The target is a PRC-barrel domain-containing protein from Ilumatobacter, possibly a single domain of it: MTMSINEIPRNPSESYTGHEVIGSDGETVGKVTDVVYDDTTNQPTWLVVKPGFLRAEHYAPVEGSYTTEDGNIVLPFDKQWLKAAPVASGDHVMDSGLQRDLVHHYGRSVD

The starting binder is a nanobody, numbered sequentially along its chain: EVQLVESGGGVVQPGGSLRLSCVASRITLGERVVAWYRQTPGNQRDWLATIMGDGLLKYADSVKGRFTVSRDNAKNTVYLQMNSLRPEDTALYYCRDLERDYWGQGTLVTVSS

A model of the two together, with the target as the first chain:
Amino acid sequence: MTMSINEIPRNPSESYTGHEVIGSDGETVGKVTDVVYDDTTNQPTWLVVKPGFLRAEHYAPVEGSYTTEDGNIVLPFDKQWLKAAPVASGDHVMDSGLQRDLVHHYGRSVD
Amino acid sequence: EVQLVESGGGVVQPGGSLRLSCVASRITLGERVVAWYRQTPGNQRDWLATIMGDGLLKYADSVKGRFTVSRDNAKNTVYLQMNSLRPEDTALYYCRDLERDYWGQGTLVTVSS
């Protein structure tokens, strides 16, 4: 019996959700619990990362990330920088103010 | 089977310089995320620096301004240039492929007055 080949979703949350996030310092930050998409392009833009059972969730950018061969995600920021990012609300809503704060937080530093 | 091999360690006087190399077999290090660490006896490994796949460089505060990471894709090599060395830089130095979590065996740097 031949199964139809399904097209791989262009922006599947399952390629991120459940995988570990690793900072640029090689430290495991946490696991991805949700993905925020751009409404127009349907491309993933932010990851919601939970560092541990009783820890707050933080946003991390998809831009500049690298996927490991095991499906984990390496970000161009160290663990402490990621943990200092704005805390995600329980409903993971991304308004323009939060997005501006995140862009500012993760903006490139020449220092 | 993938191997990372560090080299370039040795004994230097305070204020001296060394350049460490990390060479890979069976993988291409270009566009890979590669980090440098060091370890003294009885301590955990300390992160020093990372070169991201796009060439973005990140440094620990303890070495910023003294250490520089670079990559030479023609030689499949990542370098750690260490300047203004101090006795506290004495350690075993490792490179690590963050994408596969492979480590080298280390190269020893001793800074001795």

The site combines the target's strand residues Gly23, Tyr66, Thr68, Val74 and Leu75 with its loop residues Ser24, Asp25, Gly26, Glu69, Asp70, Pro76, Asp78, Val110 and Asp111. All structures and binding effects here are computed, not measured. Each mutant is made from, and compared with, the best design so far. Substitutions are always in the binder, and the residues they contact are the target's.

## Positions 32 and 54

In CDR1, Arg32 forms a salt bridge with Glu69; in CDR2, Asp54 makes a backbone hydrogen bond to Tyr66. With valine in place of Arg32 and tyrosine in place of Asp54, would binding be weaker or stronger?

Much weaker, the prediction says, with no reliable pose. Valine cannot form a salt bridge, though either substitution could be responsible.

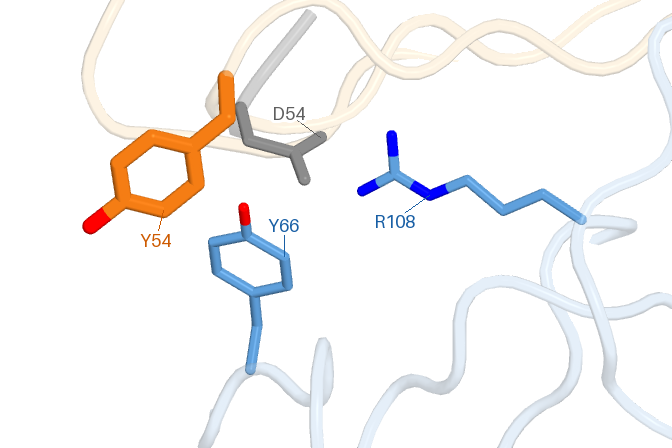
Tyrosine in place of Asp54, overlaid on the earlier pose by Tyr66 and Arg108, with the old side chain gray, the new orange and target residues blue. Only one of the repeated predictions is pictured each time, with dashes for its possible hydrogen bonds; some don't hold up in repeat predictions, and the text doesn't count them.

## Positions 98 and 100

In CDR3, Leu98 rests against Gly26, while Arg100 lies against Glu69 and pairs with its charge. What's the verdict on tyrosine in place of Leu98 and glutamine in place of Arg100?

Very unfavourable for predicted binding. No clear pose emerges, perhaps because a charge pair disappears just as a snug contact changes shape.

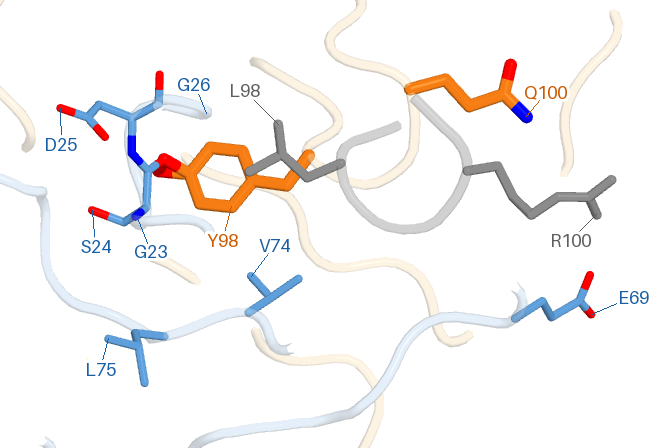
Tyr98 and Gln100, with the target's Gly26 and Glu69.

## Positions 99 and 100

Glu99 in CDR3 only grazes the stretch from Tyr66 to Glu69, beside Arg100's salt bridge. What happens to affinity with lysine in place of Glu99 and aspartate in place of Arg100?

Predicted affinity falls sharply, and the binder's placement is uncertain. Aspartate may repel Glu69, but both charges reverse together.

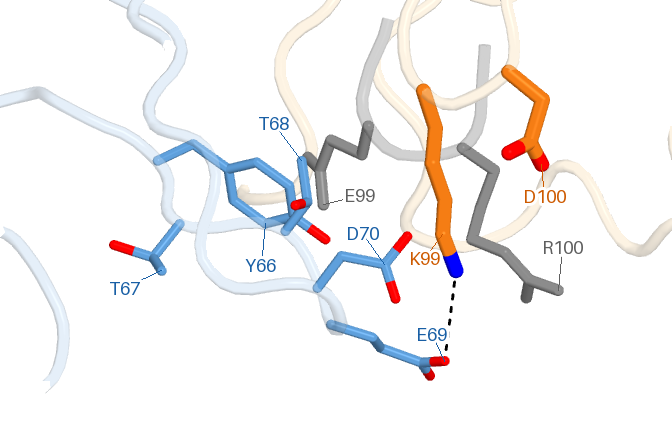
Lys99 and Asp100, with target residues Tyr66 to Asp70.

## Position 98

Leu98 touches Gly26. Is a mutant with glutamate in place of Leu98 going to bind worse?

Yes, far worse in the prediction, with no convincing pose. A carboxylate probably suits this spot poorly, close to the target's acidic Asp25.

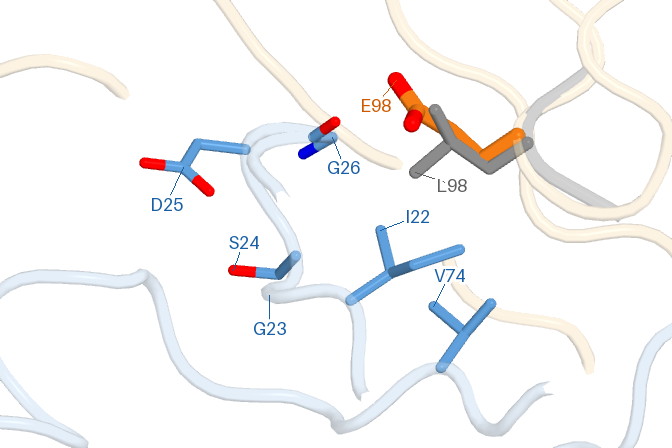
Glu98 overlaid on the earlier pose, near the target's Asp25 and Gly26.

## Positions 33 and 99

Val33 in CDR1 sits against Tyr66 and Val74, while Glu99 only brushes the target. Are isoleucine in place of Val33 and aspartate in place of Glu99 a help, a hindrance or neither?

A predicted help, and both carry forward. Ile33 keeps the same partners, and Asp99 lightly touches Thr68, Glu69 and Asp70. The extra carbon may fill the hydrophobic patch better, but neither substitution is tested alone.

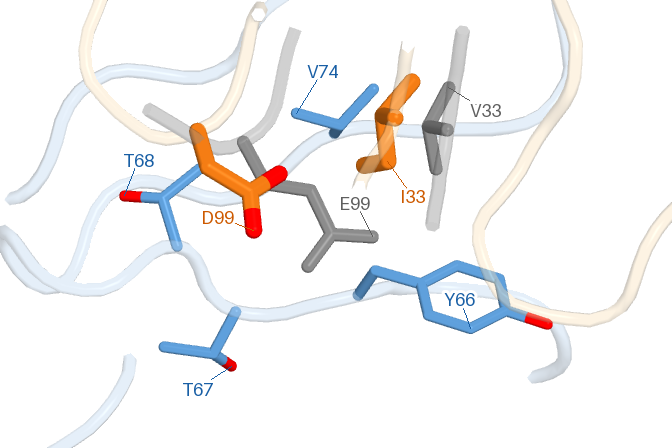
Ile33 and Asp99, with the target's Tyr66, Thr68 and Val74.

## Positions 54 and 58

Asp54 touches and hydrogen-bonds to Tyr66. Lys58, also in CDR2, contacts Ser24 and Pro76 and bonds to the latter's backbone. Would leucine in place of Asp54 and tryptophan in place of Lys58 weaken or strengthen binding?

They are predicted to weaken it greatly, leaving no dependable pose. Tryptophan may be too bulky here, though leucine could also contribute.

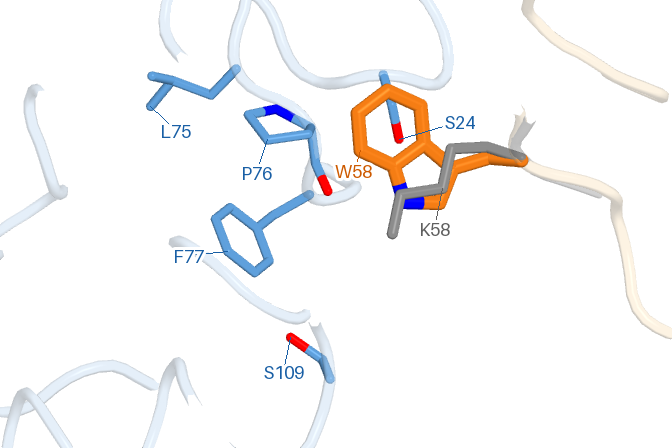
Trp58 overlaid on the earlier pose, near the target's Ser24 and Pro76.

## Positions 53 and 54

Gly53 in CDR2 skims Tyr66, which Asp54 contacts directly. What's the verdict on isoleucine in place of Gly53 and methionine in place of Asp54?

Strongly unfavourable for modelled binding, with the pose unresolved. Two sizeable hydrophobic side chains may unsettle this loop.

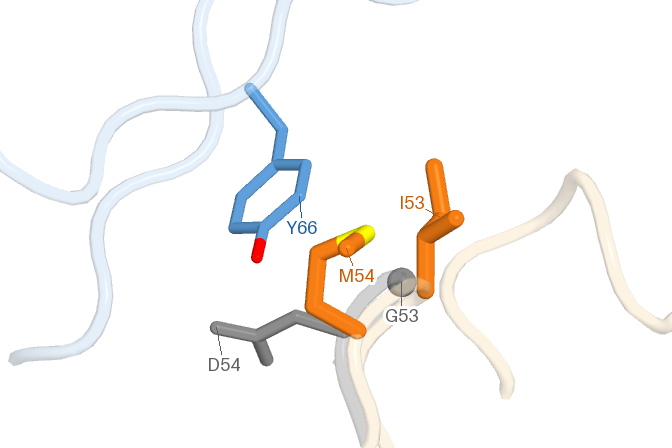
Ile53 and Met54 overlaid on the earlier pose, beside the target's Tyr66.

## Positions 53 and 101

Gly53 hardly meets Tyr66, and Asp101 in CDR3 has no lasting target contact. What happens to affinity with proline in place of Gly53 and serine in place of Asp101?

Predicted affinity drops steeply. Pro53 settles against Tyr66 and Ser101 makes no steady contact, but Lys58 stops packing against Pro76, and the binder's Arg96 loses its hydrogen bond to Gly26's backbone. Those losses may matter, though their source is unclear.

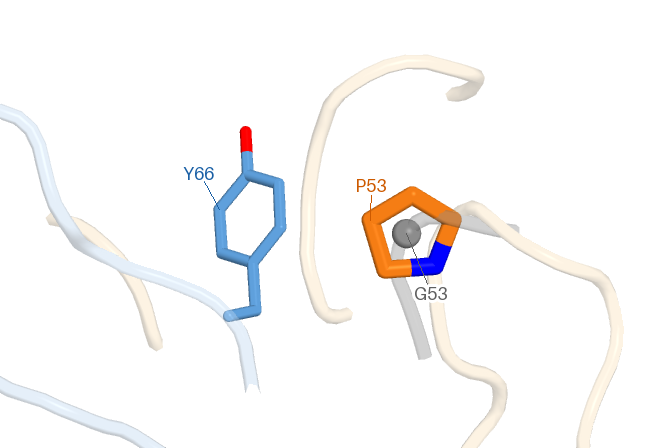
Pro53 beside the target's Tyr66.

## Positions 32 and 53

Arg32 pairs with Glu69, and Gly53 grazes Tyr66. Is a mutant with lysine in place of Arg32 and glutamate in place of Gly53 going to bind worse?

Yes, much worse by prediction, without a credible pose. Lysine keeps the charge but shortens the reach, while glutamate adds acid near an already acidic site; either might hurt.

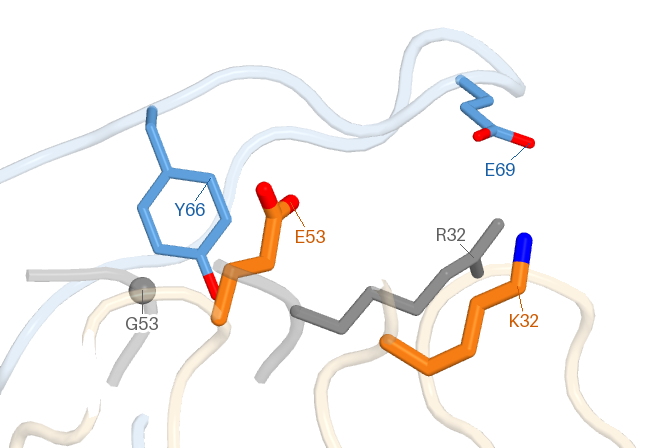
Lys32 and Glu53, with the target's Tyr66 and Glu69.

## Positions 53 and 99

Gly53 brushes Tyr66, and Asp99 brushes Thr68, Glu69 and Asp70. Do tryptophan in place of Gly53 and threonine in place of Asp99 help or hinder?

They are a large predicted hindrance. Both new residues lie against Tyr66, and Thr99 also meets Thr68, so the contacts do not explain the loss.

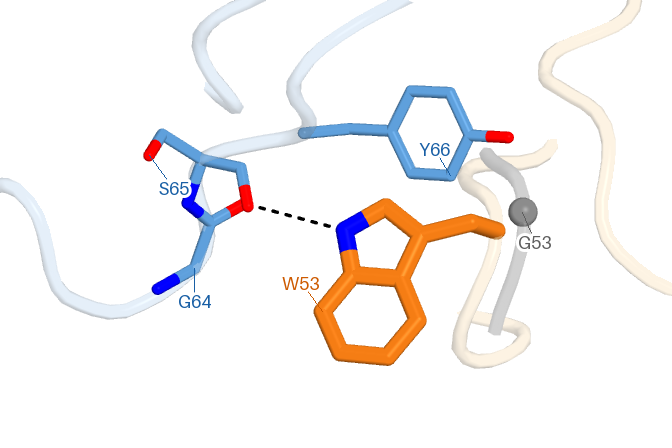
Trp53 with the target's Gly64, Ser65 and Tyr66.

## Position 52

Met52 in CDR2 rests on Val74 and Pro76. Would phenylalanine in place of Met52 bind more weakly or more strongly?

More strongly, the prediction says, and this mutant becomes the best design so far. Phe52 keeps both partners and adds Ser24, Tyr66 and Leu75. A broad, rigid ring probably covers this largely hydrophobic patch better than a slender, flexible chain.

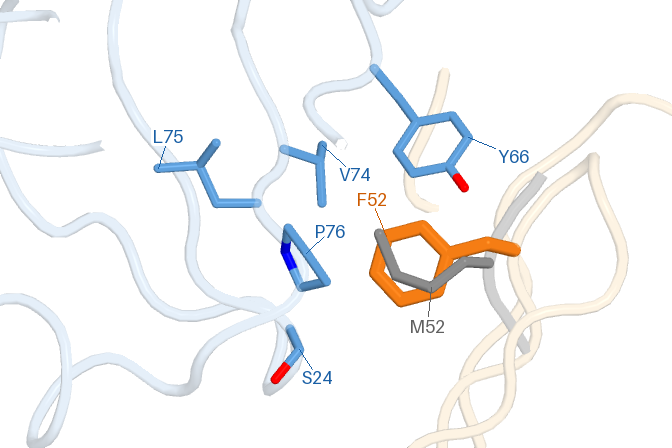
Phe52 among the target's Ser24, Tyr66, Val74, Leu75 and Pro76.

## Position 98

Leu98 still lies against Gly26. What's the verdict on valine in place of Leu98?

Very unfavourable: predicted binding is far weaker and the pose uncertain. Valine is hydrophobic but shorter, which suggests that leucine's reach and shape matter too.

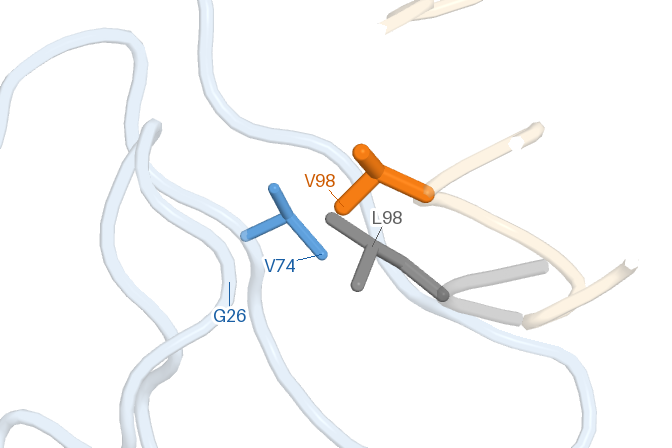
Val98 with the target's Gly26 and Val74.

## Positions 58 and 100

Lys58 contacts Ser24 and Pro76, and Arg100 pairs with Glu69. What happens to affinity with tyrosine in place of Lys58 and histidine in place of Arg100?

Computed affinity falls a long way, with no settled pose. Tyrosine may crowd its spot, and mostly neutral histidine is a poor stand-in for arginine's charge.

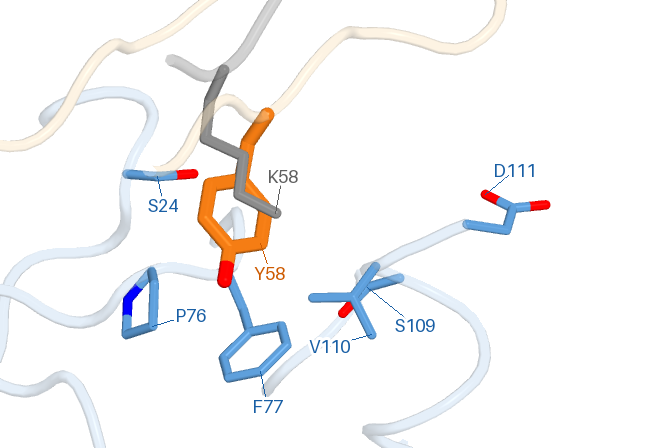
Tyr58 near the target's Ser24, Pro76 and Val110.

## Positions 32 and 96

Arg32 bridges to Glu69, and Arg96 in CDR3 hydrogen-bonds to Gly26's backbone. Is a mutant with proline in place of Arg32 and tyrosine in place of Arg96 going to bind worse?

Yes, predicted binding is far worse, and no trustworthy pose appears. Removing two positive charges may be costly against this acidic surface.

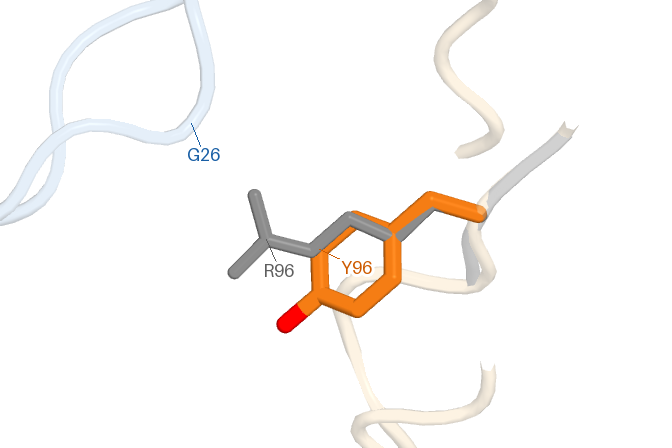
Tyr96 overlaid on the earlier pose, by the target's Gly26.

## Positions 50 and 52

Thr50 in CDR2 hydrogen-bonds to Ser24's backbone, and Phe52 covers the patch around Val74. Are isoleucine in place of Thr50 and isoleucine in place of Phe52 a help or a hindrance?

A major predicted hindrance, with the binder's position unclear. Losing the hydroxyl, the ring or both could explain it.

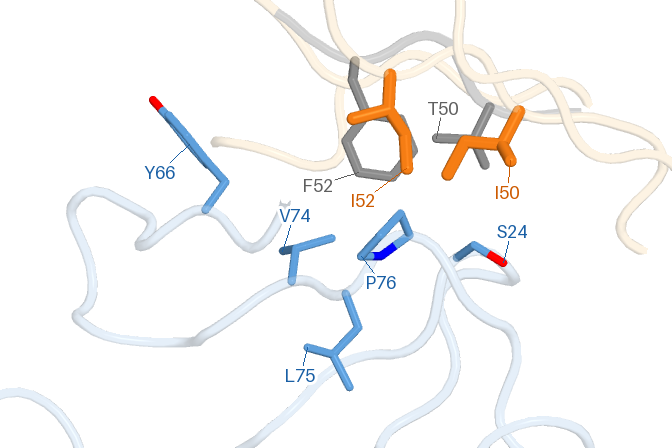
Ile50 and Ile52, with the target's Ser24, Tyr66, Val74 and Pro76.

## Positions 53 and 58

Gly53 skims Tyr66, while Lys58 touches Ser24 and Pro76 and bonds to Pro76's backbone. With proline in place of Gly53 and valine in place of Lys58, would binding be weaker or stronger?

Stronger, by prediction, and both carry forward. Pro53 rests on Tyr66, and Val58 contacts Ser24, Pro76 and Val110. The binder's Glu31 backbone and Asp99 gain hydrogen bonds to Tyr66, while Asp54 loses contact with it and Arg100 stops packing against Glu69. Compact side chains may let CDR2 seat better. Proline fared badly alongside Ser101, on an earlier design, so its value may depend on context.

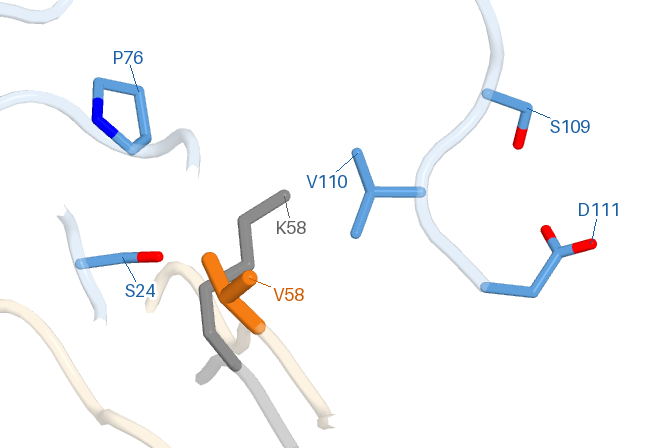
Val58 with the target's Ser24, Pro76 and Val110.

## Positions 58 and 100

Val58 touches Ser24, Pro76 and Val110, and Arg100 now forms salt bridges with Glu69 and Asp70. What's the verdict on leucine in place of Val58 and tyrosine in place of Arg100?

Strongly unfavourable for predicted binding. The pose shifts, Leu58 keeps only Pro76, and Tyr100 offers just a hydrogen bond to Glu69. Glu31 loses Tyr66, Phe52 loses Leu75, and the binder's Leu56 loses Pro76. Added bulk and lost charge are both plausible causes.

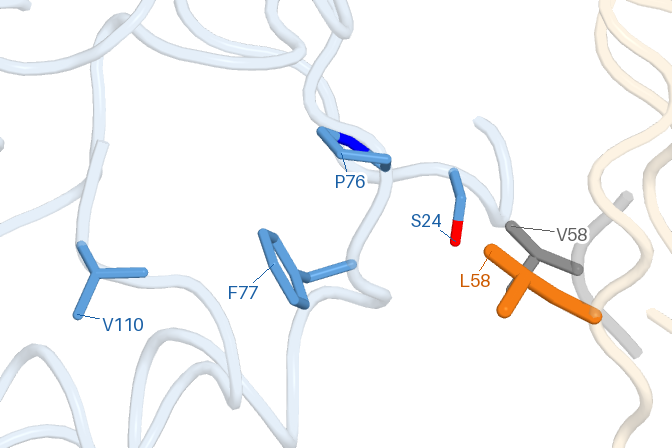
Leu58 near the target's Ser24, Pro76 and Val110.

## Position 98

Leu98 remains against Gly26. What happens to affinity with arginine in place of Leu98?

Predicted affinity plunges, leaving no reliable pose. Despite the acidic surroundings, this spot seems to need leucine's nonpolar shape more than a positive charge.

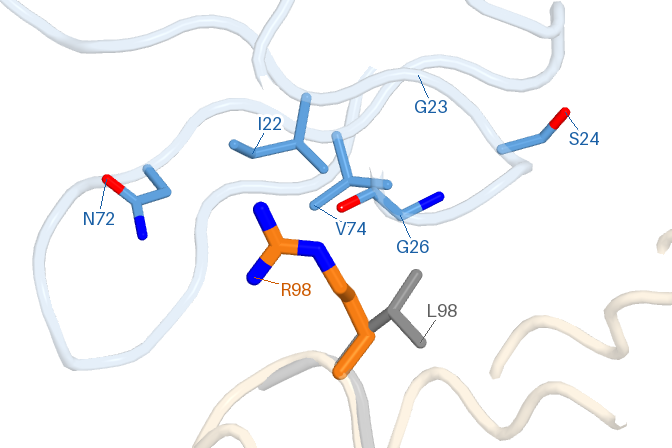
Arg98 overlaid on the earlier pose, near the target's Ser24, Gly26 and Val74.

## What this target wants

The best design overall carries Ile33, Phe52, Pro53, Val58 and Asp99. It has a confidently modelled interface and is predicted to bind far better than the start: EVQLVESGGGVVQPGGSLRLSCVASRITLGERIVAWYRQTPGNQRDWLATIFPDGLLVYADSVKGRFTVSRDNAKNTVYLQMNSLRPEDTALYYCRDLDRDYWGQGTLVTVSS

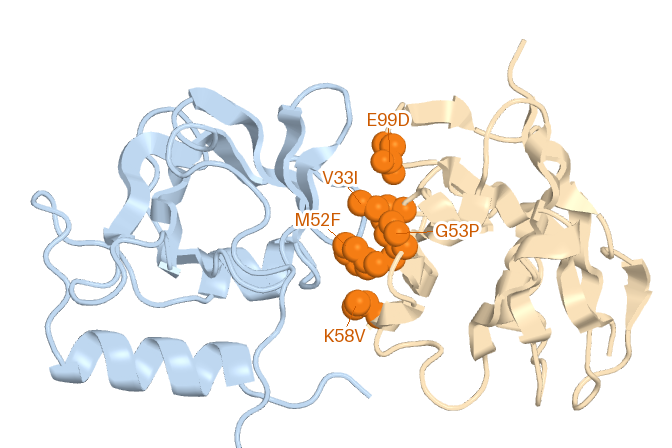
The final complex, with the target pale blue, the binder pale orange and the changed side chains as orange spheres.

The predictions favour hydrophobic cover for the target's Tyr66, Val74, Leu75 and Pro76. The clearest evidence is for an aromatic ring at binder position 52. Isoleucine at 33, proline at 53 and compact valine at 58 fit around it, though each arrives as part of a pair.

They also favour keeping leucine at 98 against Gly26, and a long, positive arginine at 100 facing Glu69 and Asp70. Polar contacts complete the interface: the binder's Glu31 backbone and Asp99 bond to Tyr66, while its Tyr37, Trp47 and Thr50 bond to the backbone of Ser24 or Asp25.

The firmest thing to avoid is shortening Leu98 or giving it a charge. Larger residues than valine in place of position 58's side chain, bulky or acidic ones at 53, and replacements of Arg32, Asp54 or Arg100 also fare badly in the predictions, although always alongside a second substitution.